User: A lone arginine stands among the hydrophobic and acidic residues of a site on an FHA domain-containing protein from Agaricomycetes. How does an antibody Fv meet that surface?
Target: MKAPVLVLLPLDDSFLYSEEITLPKSGHVKIGRSCGLATIPDDAHVYFDSEVLSRKHAEVWAKDGKIFIKDTESYNGTFVNGKRLSVEDKASEPCELNSGDFVEFGIDVLGEGGATVHRKISARVICEM
Starting Fv: VH: EVQLQQSGTVLARPGTSVKMSCKASGYTFTDFYMHWVKQRPGQGLEWIGSIYPKDGKTNYKQKFKGKAKLTAVTSASTAYMEVNSLTNEDSAVYYCTRNLDYTALAYWGQGTLVTVSA VL: DIQMTQTTSSLSASLGDRVTIGCRASQDIRKSVNWYQQKPDGAVRLLIYYARFLHSGVPSRFSGSGSGTHFSLTISNLEQEDIGTYFCHQKIGGRNTFGSGTKLEIK

The two are predicted to dock like this:
Amino acid sequence: MKAPVLVLLPLDDSFLYSEEITLPKSGHVKIGRSCGLATIPDDAHVYFDSEVLSRKHAEVWAKDGKIFIKDTESYNGTFVNGKRLSVEDKASEPCELNSGDFVEFGIDVLGEGGATVHRKISARVICEM
Amino acid sequence: EVQLQQSGTVLARPGTSVKMSCKASGYTFTDFYMHWVKQRPGQGLEWIGSIYPKDGKTNYKQKFKGKAKLTAVTSASTAYMEVNSLTNEDSAVYYCTRNLDYTALAYWGQGTLVTVSA
Amino acid sequence: DIQMTQTTSSLSASLGDRVTIGCRASQDIRKSVNWYQQKPDGAVRLLIYYARFLHSGVPSRFSGSGSGTHFSLTISNLEQEDIGTYFCHQKIGGRNTFGSGTKLEIK
């Protein structure tokens, strides 16, 4: 029996490489902002090089044949299909992810003149069970 | 049903310009990038650039900067590409294509043949 | 730019054959490869995205595999309608590149 896999396909070139996350039988995979060279990826963490993510932003896991996400007290939010999962600095309830969903981490930051200075992370979700 | 209908064959002289069109239907034109792809006779596919019709923002492959100009008219759901200073190397079929809002180019126009000859 | 190489420019096979078409990326692109079919009349359609996912409406005899720098498209039970040219493609960081194509002919 294969472990469930969550695939995050970049939308709008908001990040460079698609993420393929193998979800363990127990435990959560943590999603957050990379701290540059000091950040060492491992099997329990996925990092994005993005100014709009919190260091501890969200978690994903598999349970009972389903894949879930929750916001872990992020400042700029976690969104599923455009709906923010929780208010600023509050953890969310678990939200089920399905293939075809889209997920956003953070919000766009605009500079002078309205140009985007930092883009949110946007992804199309594929769930492989 | 998503459809991309491209303008007809162009016979052009060297040194002139050509402007071709791609009329979109079956979806919200402003919500998706429109891409343009070049194919010379007997050759493969080469990406030229893209435009986001909502705000007109463009991206170009370096070799096509200054050579190709992408525009869009949102009221007509039509994207345009102008290729200037034509030479024989510009003789090709040009496709417009729309992405699935992620990496793949899912919908393709029928192509516009441009022939440049003296 | 990331170059996509298809060293086989043309390939001849019989109806019912299993055919594999290769593609190599100039650097690690993980699974970020797409495959397209161009029919003899010039029509292009998407077959496979993200190395292995079948696009809607594409027959299940098409499949894709690979990771890193080596990728393949497989056609099982080759049919007459599969005549055409097959291109791999990547779009890392908005920088689109295609392979040179592999023309598939039926003996």

Expert: That arginine, R124, forms a salt bridge with H:D101, while the light chain covers V7, L9 and I126 and pairs basic side chains with nearby acids. H: and L: mark the heavy and light chains, unprefixed residues are the target's, and numbering runs sequentially along each chain. All structures here are computed, and each verdict reflects a predicted interface rather than a measured affinity.

User: Each trial is built on, and compared with, the best design so far. What does H:Y102→H/L:S32→V do?

Expert: Predicted binding is much weaker. H:Y102 in CDR-H3 lies against L9, L11 and R124, while L:S32 in CDR-L1 only grazes S18. The variant has no reliable pose, and either mutation could be responsible.

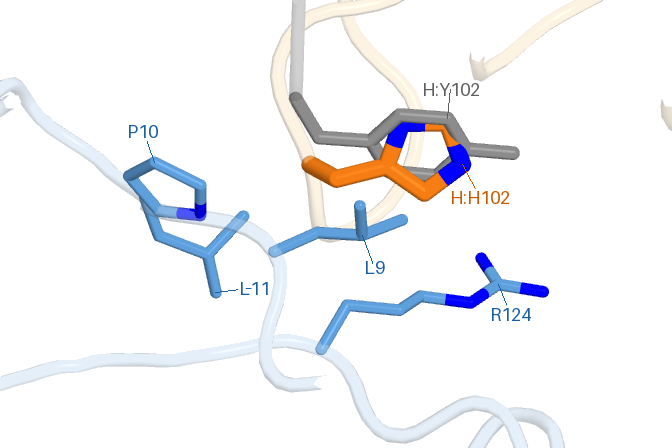
H:Y102→H near L9, L11 and R124, with the old side chain gray, the new one orange and target residues blue. Only one of the repeated predictions is pictured each time, with dashes for its possible hydrogen bonds; some don't hold up in repeat predictions, and the text doesn't count them.

User: And H:Y102→R/L:R52→I?

Expert: The pair is expected to hurt badly, and no trustworthy pose emerges. Isoleucine cannot keep the CDR-L2 salt bridges from L:R52 to E20 and E128, and the new arginine brings positive charge near R124. Either may contribute.

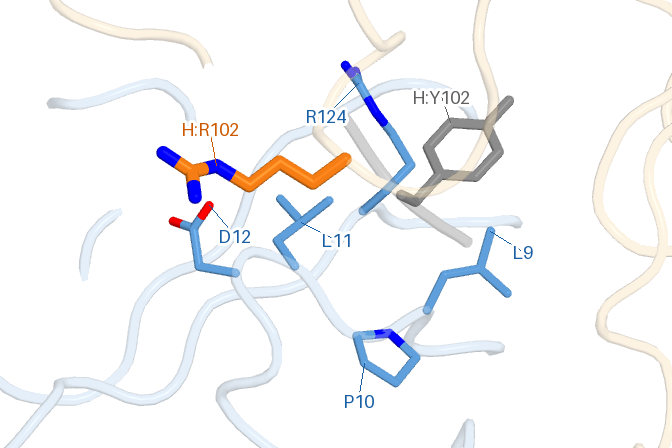
H:Y102→R beside L9, L11 and R124.

User: What about L:Y50→F?

Expert: Predicted binding is reduced. This CDR-L2 tyrosine rests on V7, L9 and S18 and hydrogen-bonds to E20. Phenylalanine keeps the ring without the hydroxyl, but its pose is too uncertain to show why that matters.

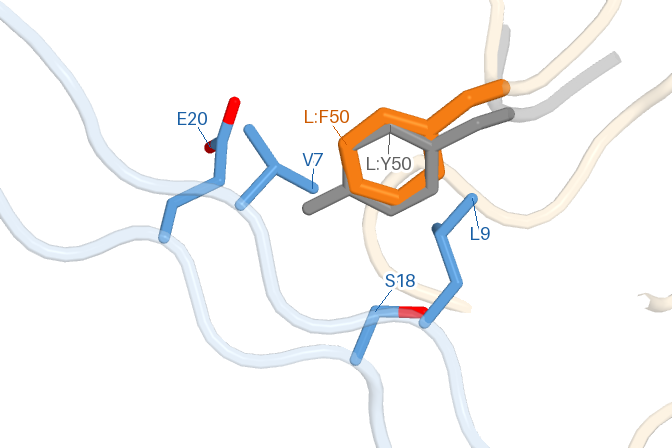
L:Y50→F with V7, L9, S18 and E20.

User: How does L:Y49→G/L:K91→R fare?

Expert: It is strongly disfavored by the calculation, with no dependable pose. Glycine removes a framework ring that brushes L9 and I126. Arginine keeps the charge with which L:K91 in CDR-L3 pairs with D13, but changes its shape. Their effects cannot be separated.

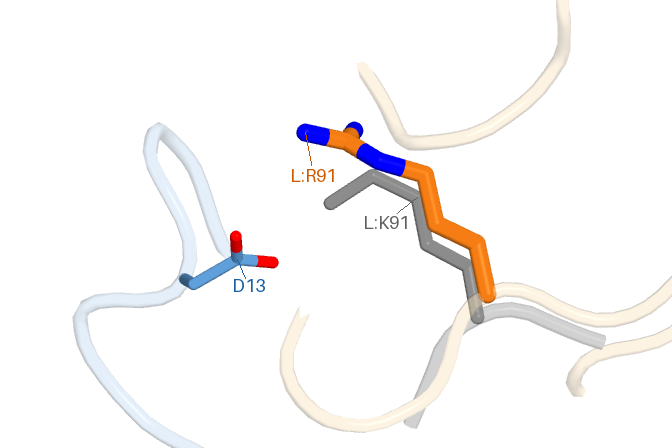
L:K91→R near D13.

User: What follows from L:Y50→G/L:G93→S?

Expert: Predicted binding is weaker. Glycine gives up the side chain covering V7 and L9, while serine adds one where CDR-L3 skims D13 and L16. With the pose uncertain, neither can be singled out.

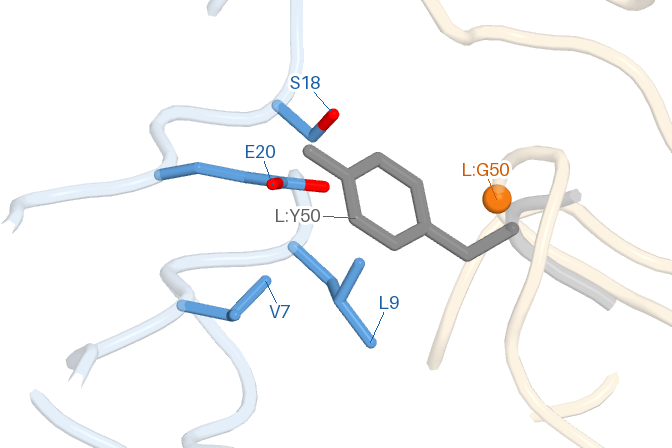
L:Y50→G with V7, L9, S18 and E20.

User: What about H:T103→I/L:R95→S?

Expert: This pair is predicted to be helpful and is carried forward. Neither position, in CDR-H3 and CDR-L3 respectively, touches the target steadily before or after, and H:Y102 loses its packing on L11. The contacts do not explain the gain.

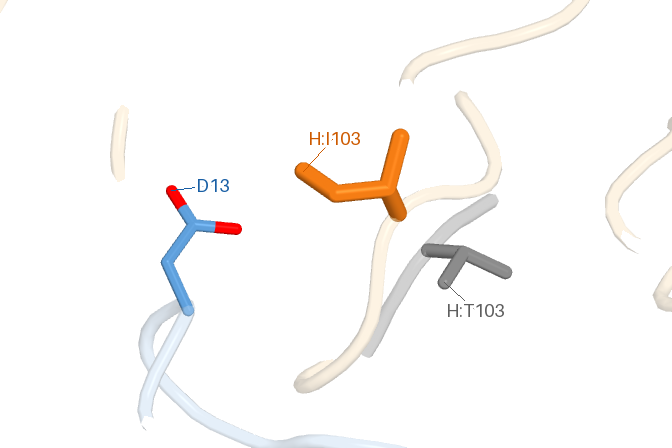
H:T103→I, shown with D13.

User: And L:I29→L/L:I92→P?

Expert: Predicted binding falls sharply, leaving no reliable pose. L:I92 packs against L16 and Y17, and proline could disturb both that fit and the CDR-L3 backbone. L:I29 has no lasting target contact, though changing it might reshape CDR-L1.

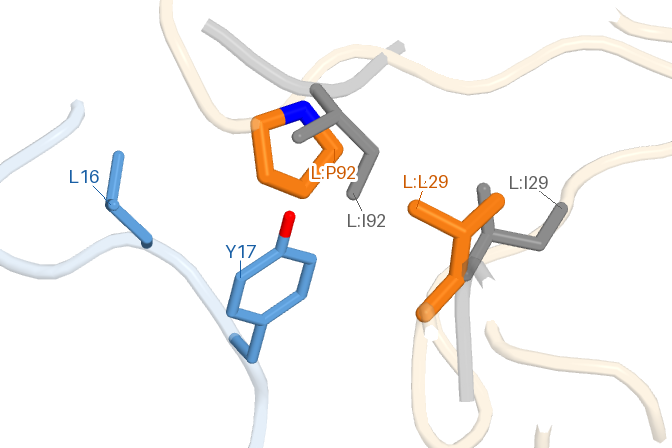
L:I92→P/L:I29→L near L16 and Y17.

User: What does H:Y102→G do?

Expert: Predicted binding is improved, making this the best design so far. The tyrosine by now rests on L9 and P10, whereas glycine only brushes P10 and D13. Since contact is lost, the benefit may come from extra room or backbone freedom in CDR-H3.

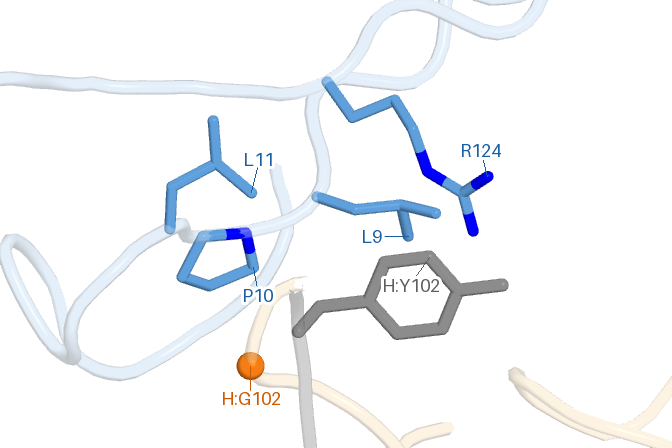
H:Y102→G with L9, P10, L11 and R124.

User: How about L:F53→R?

Expert: It is predicted to be very harmful. This CDR-L2 phenylalanine lies across V7, I126 and E128. Arginine could in principle pair with E128, but no convincing pose appears, suggesting that the spot needs a nonpolar cover more than a charge.

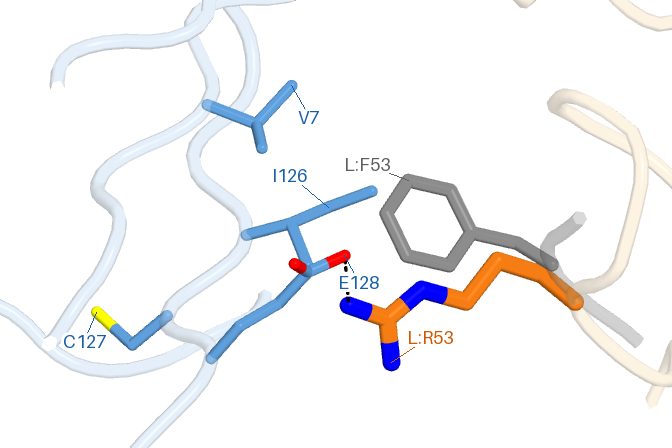
L:F53→R with V7, I126 and E128.

User: And L:Y50→V?

Expert: Predicted binding is essentially unchanged, so tyrosine stays. Valine keeps the packing on L9 but loses V7, S18 and the hydrogen bond to E20. That bond therefore seems dispensable here. The contacts do not explain why valine is tolerated when phenylalanine, in an earlier background, is not.

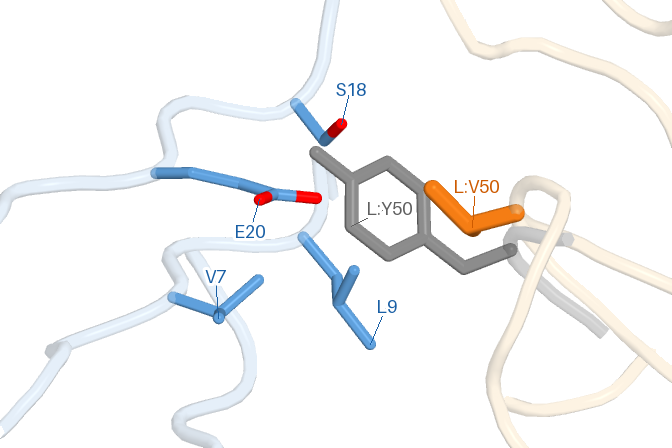
L:Y50→V with V7, L9, S18 and E20.

User: What happens with H:G102→N?

Expert: The calculation disfavors it. Where glycine makes only glancing contact, asparagine packs against L11, D12 and D13, hydrogen-bonding to the backbone of both aspartates and to the D13 side chain. Those gains may not repay the cost of burying polar groups or constraining the loop.

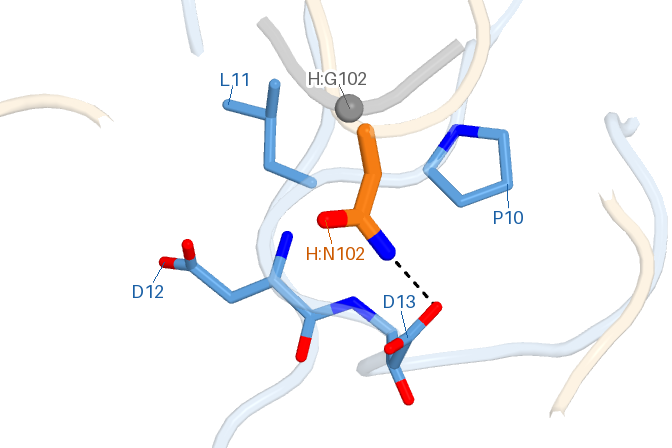
H:G102→N beside L11, D12 and D13.

User: What about L:R30→F?

Expert: Predicted binding is far weaker, with no dependable pose. L:R30 in CDR-L1 lies against Y17. Phenylalanine might seem a natural partner for that ring, but a flexible, positive side chain probably suits this acidic neighborhood better.

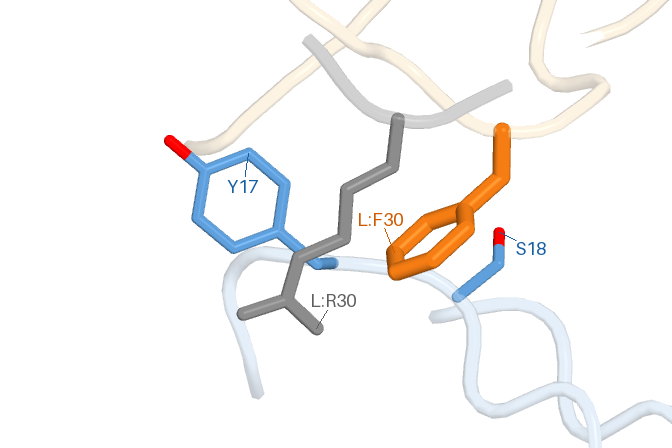
L:R30→F near Y17 and S18.

User: And H:D101→P/L:G94→K?

Expert: Together they are expected to help, and both are kept. H:D101 gives up its packing on L11 and its salt bridge, but the proline backbone hydrogen-bonds to R124, and H:I103 now packs against that arginine. In CDR-L3, position L:94 goes from grazing D13 to no steady contact. Proline may organize CDR-H3, though neither mutation is tested alone.

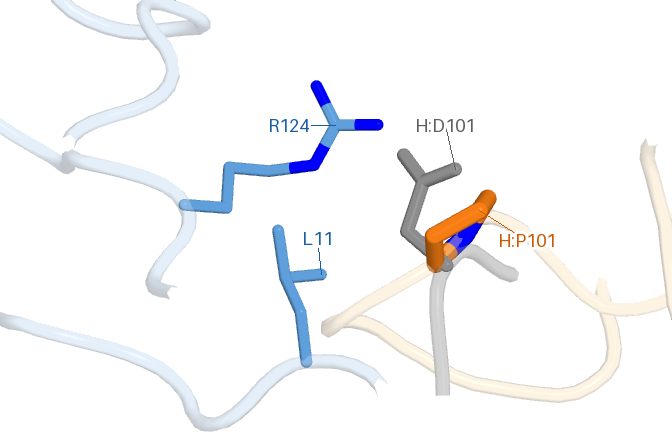
H:D101→P with L11 and R124.

User: What does H:L100→E do?

Expert: Predicted binding is stronger, and the mutation joins the best design so far. The leucine has no steady target contact, whereas glutamate forms a salt bridge with R124. That likely explains the gain, as CDR-H3 again offers the arginine an acidic partner.

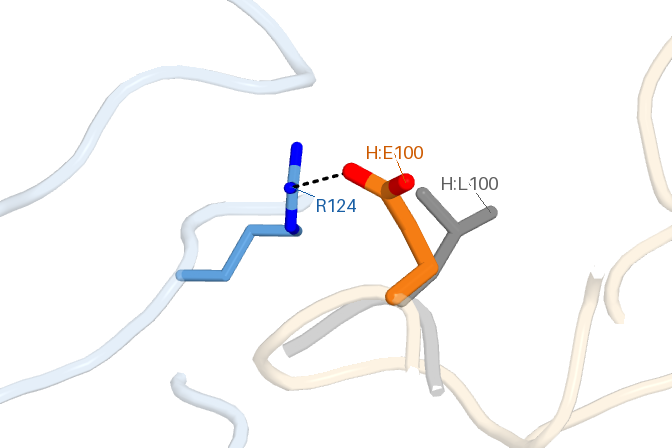
H:L100→E beside R124.

User: How does L:Y49→N/L:R52→P fare?

Expert: It is expected to hurt greatly, and no reliable pose is found. The pair removes both the ring that now packs on L9 and I126 and the charge bridging E20 and E128. Proline may also distort CDR-L2, so the cause is unresolved.

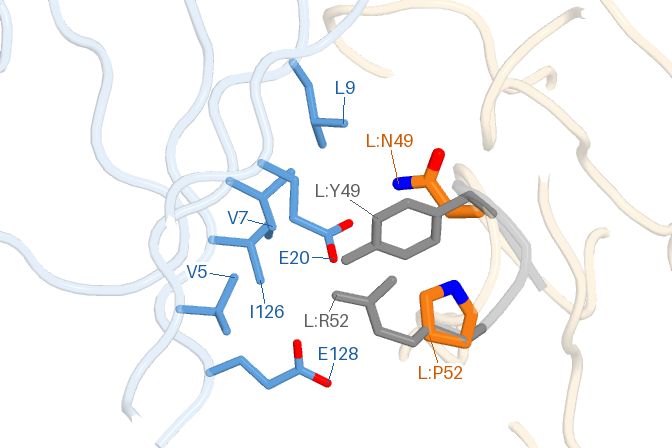
L:R52→P/L:Y49→N laid onto the earlier design's pose, with L9, E20, I126 and E128.

User: And L:K31→Y?

Expert: Predicted binding is reduced. Tyrosine in this CDR-L1 position still packs on E20 but cannot keep lysine's salt bridge. L:Y50 also gains contact with P10 while losing V7 and its hydrogen bond to E20. The missing positive charge is a plausible cause.

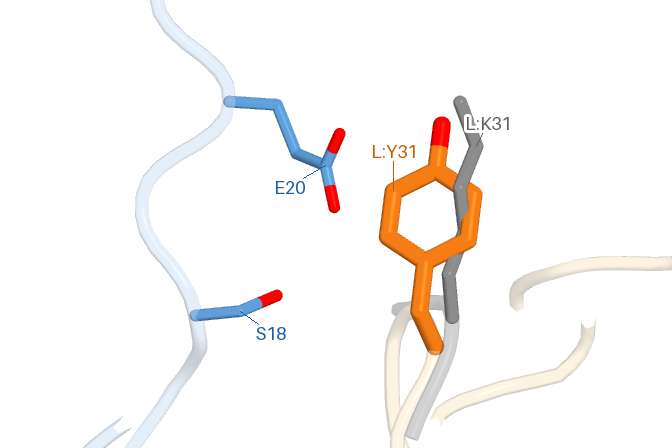
L:K31→Y near S18 and E20.

User: What about L:Y49→S?

Expert: It is predicted to be harmful. Serine loses tyrosine's packing on L9 and I126. CDR-H3 contacts shift too, with H:P101 settling against the target's F102 and R124 as H:I103 leaves R124. The framework ring appears to be a useful part of the hydrophobic interface.

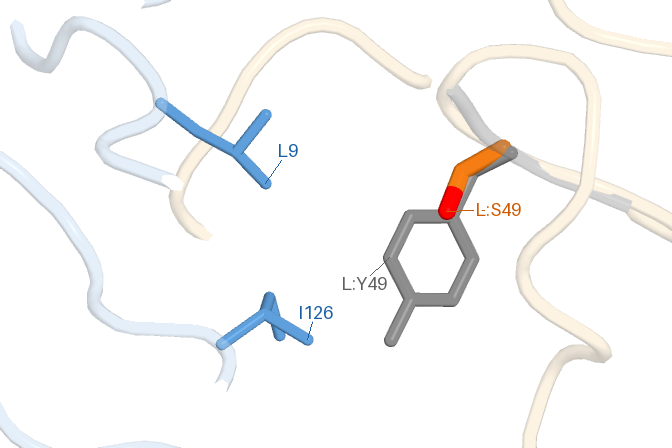
L:Y49→S with L9 and I126.

User: Which design is best overall?

Expert: The one carrying H:L100→E/H:D101→P/H:Y102→G/H:T103→I/L:G94→K/L:R95→S. Its predicted binding is much stronger than the starting design's, and its interface is modelled with confidence.
Final Fv: VH: EVQLQQSGTVLARPGTSVKMSCKASGYTFTDFYMHWVKQRPGQGLEWIGSIYPKDGKTNYKQKFKGKAKLTAVTSASTAYMEVNSLTNEDSAVYYCTRNEPGIALAYWGQGTLVTVSA VL: DIQMTQTTSSLSASLGDRVTIGCRASQDIRKSVNWYQQKPDGAVRLLIYYARFLHSGVPSRFSGSGSGTHFSLTISNLEQEDIGTYFCHQKIGKSNTFGSGTKLEIK

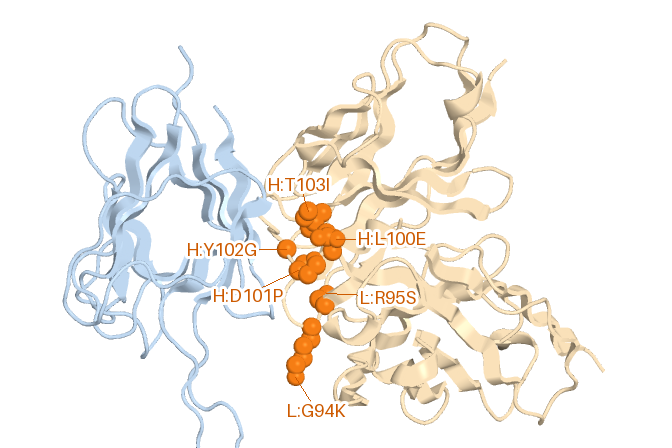
The whole final complex, with the target pale blue, the binder pale orange and side chains that differ from the start as orange spheres.

User: What does this target want from a binder?

Expert: The predictions favor aromatic cover from L:Y49 and L:F53 over the strand residues V7, L9 and I126. Beside them, L:50 accepts tyrosine or valine. Nonpolar L:I92 and the arginine L:R30 lie against the loop holding L16 and Y17.

Around that patch, the favored design matches charges: L:K31 with E20, L:R52 with E20 and E128, and L:K91 with D13. The roles of L:R52, L:K91 and L:I92 are less certain, since they change only in paired mutations. R124 is met by an acid at H:100, the backbone of H:P101 and packing from H:I103, with glycine preferred at H:102.

The calculations argue against shrinking L:Y49 to serine, putting arginine at L:53, replacing L:R30 or L:K31 with aromatics, or placing asparagine at H:102, where extra hydrogen bonds come with weaker predicted binding.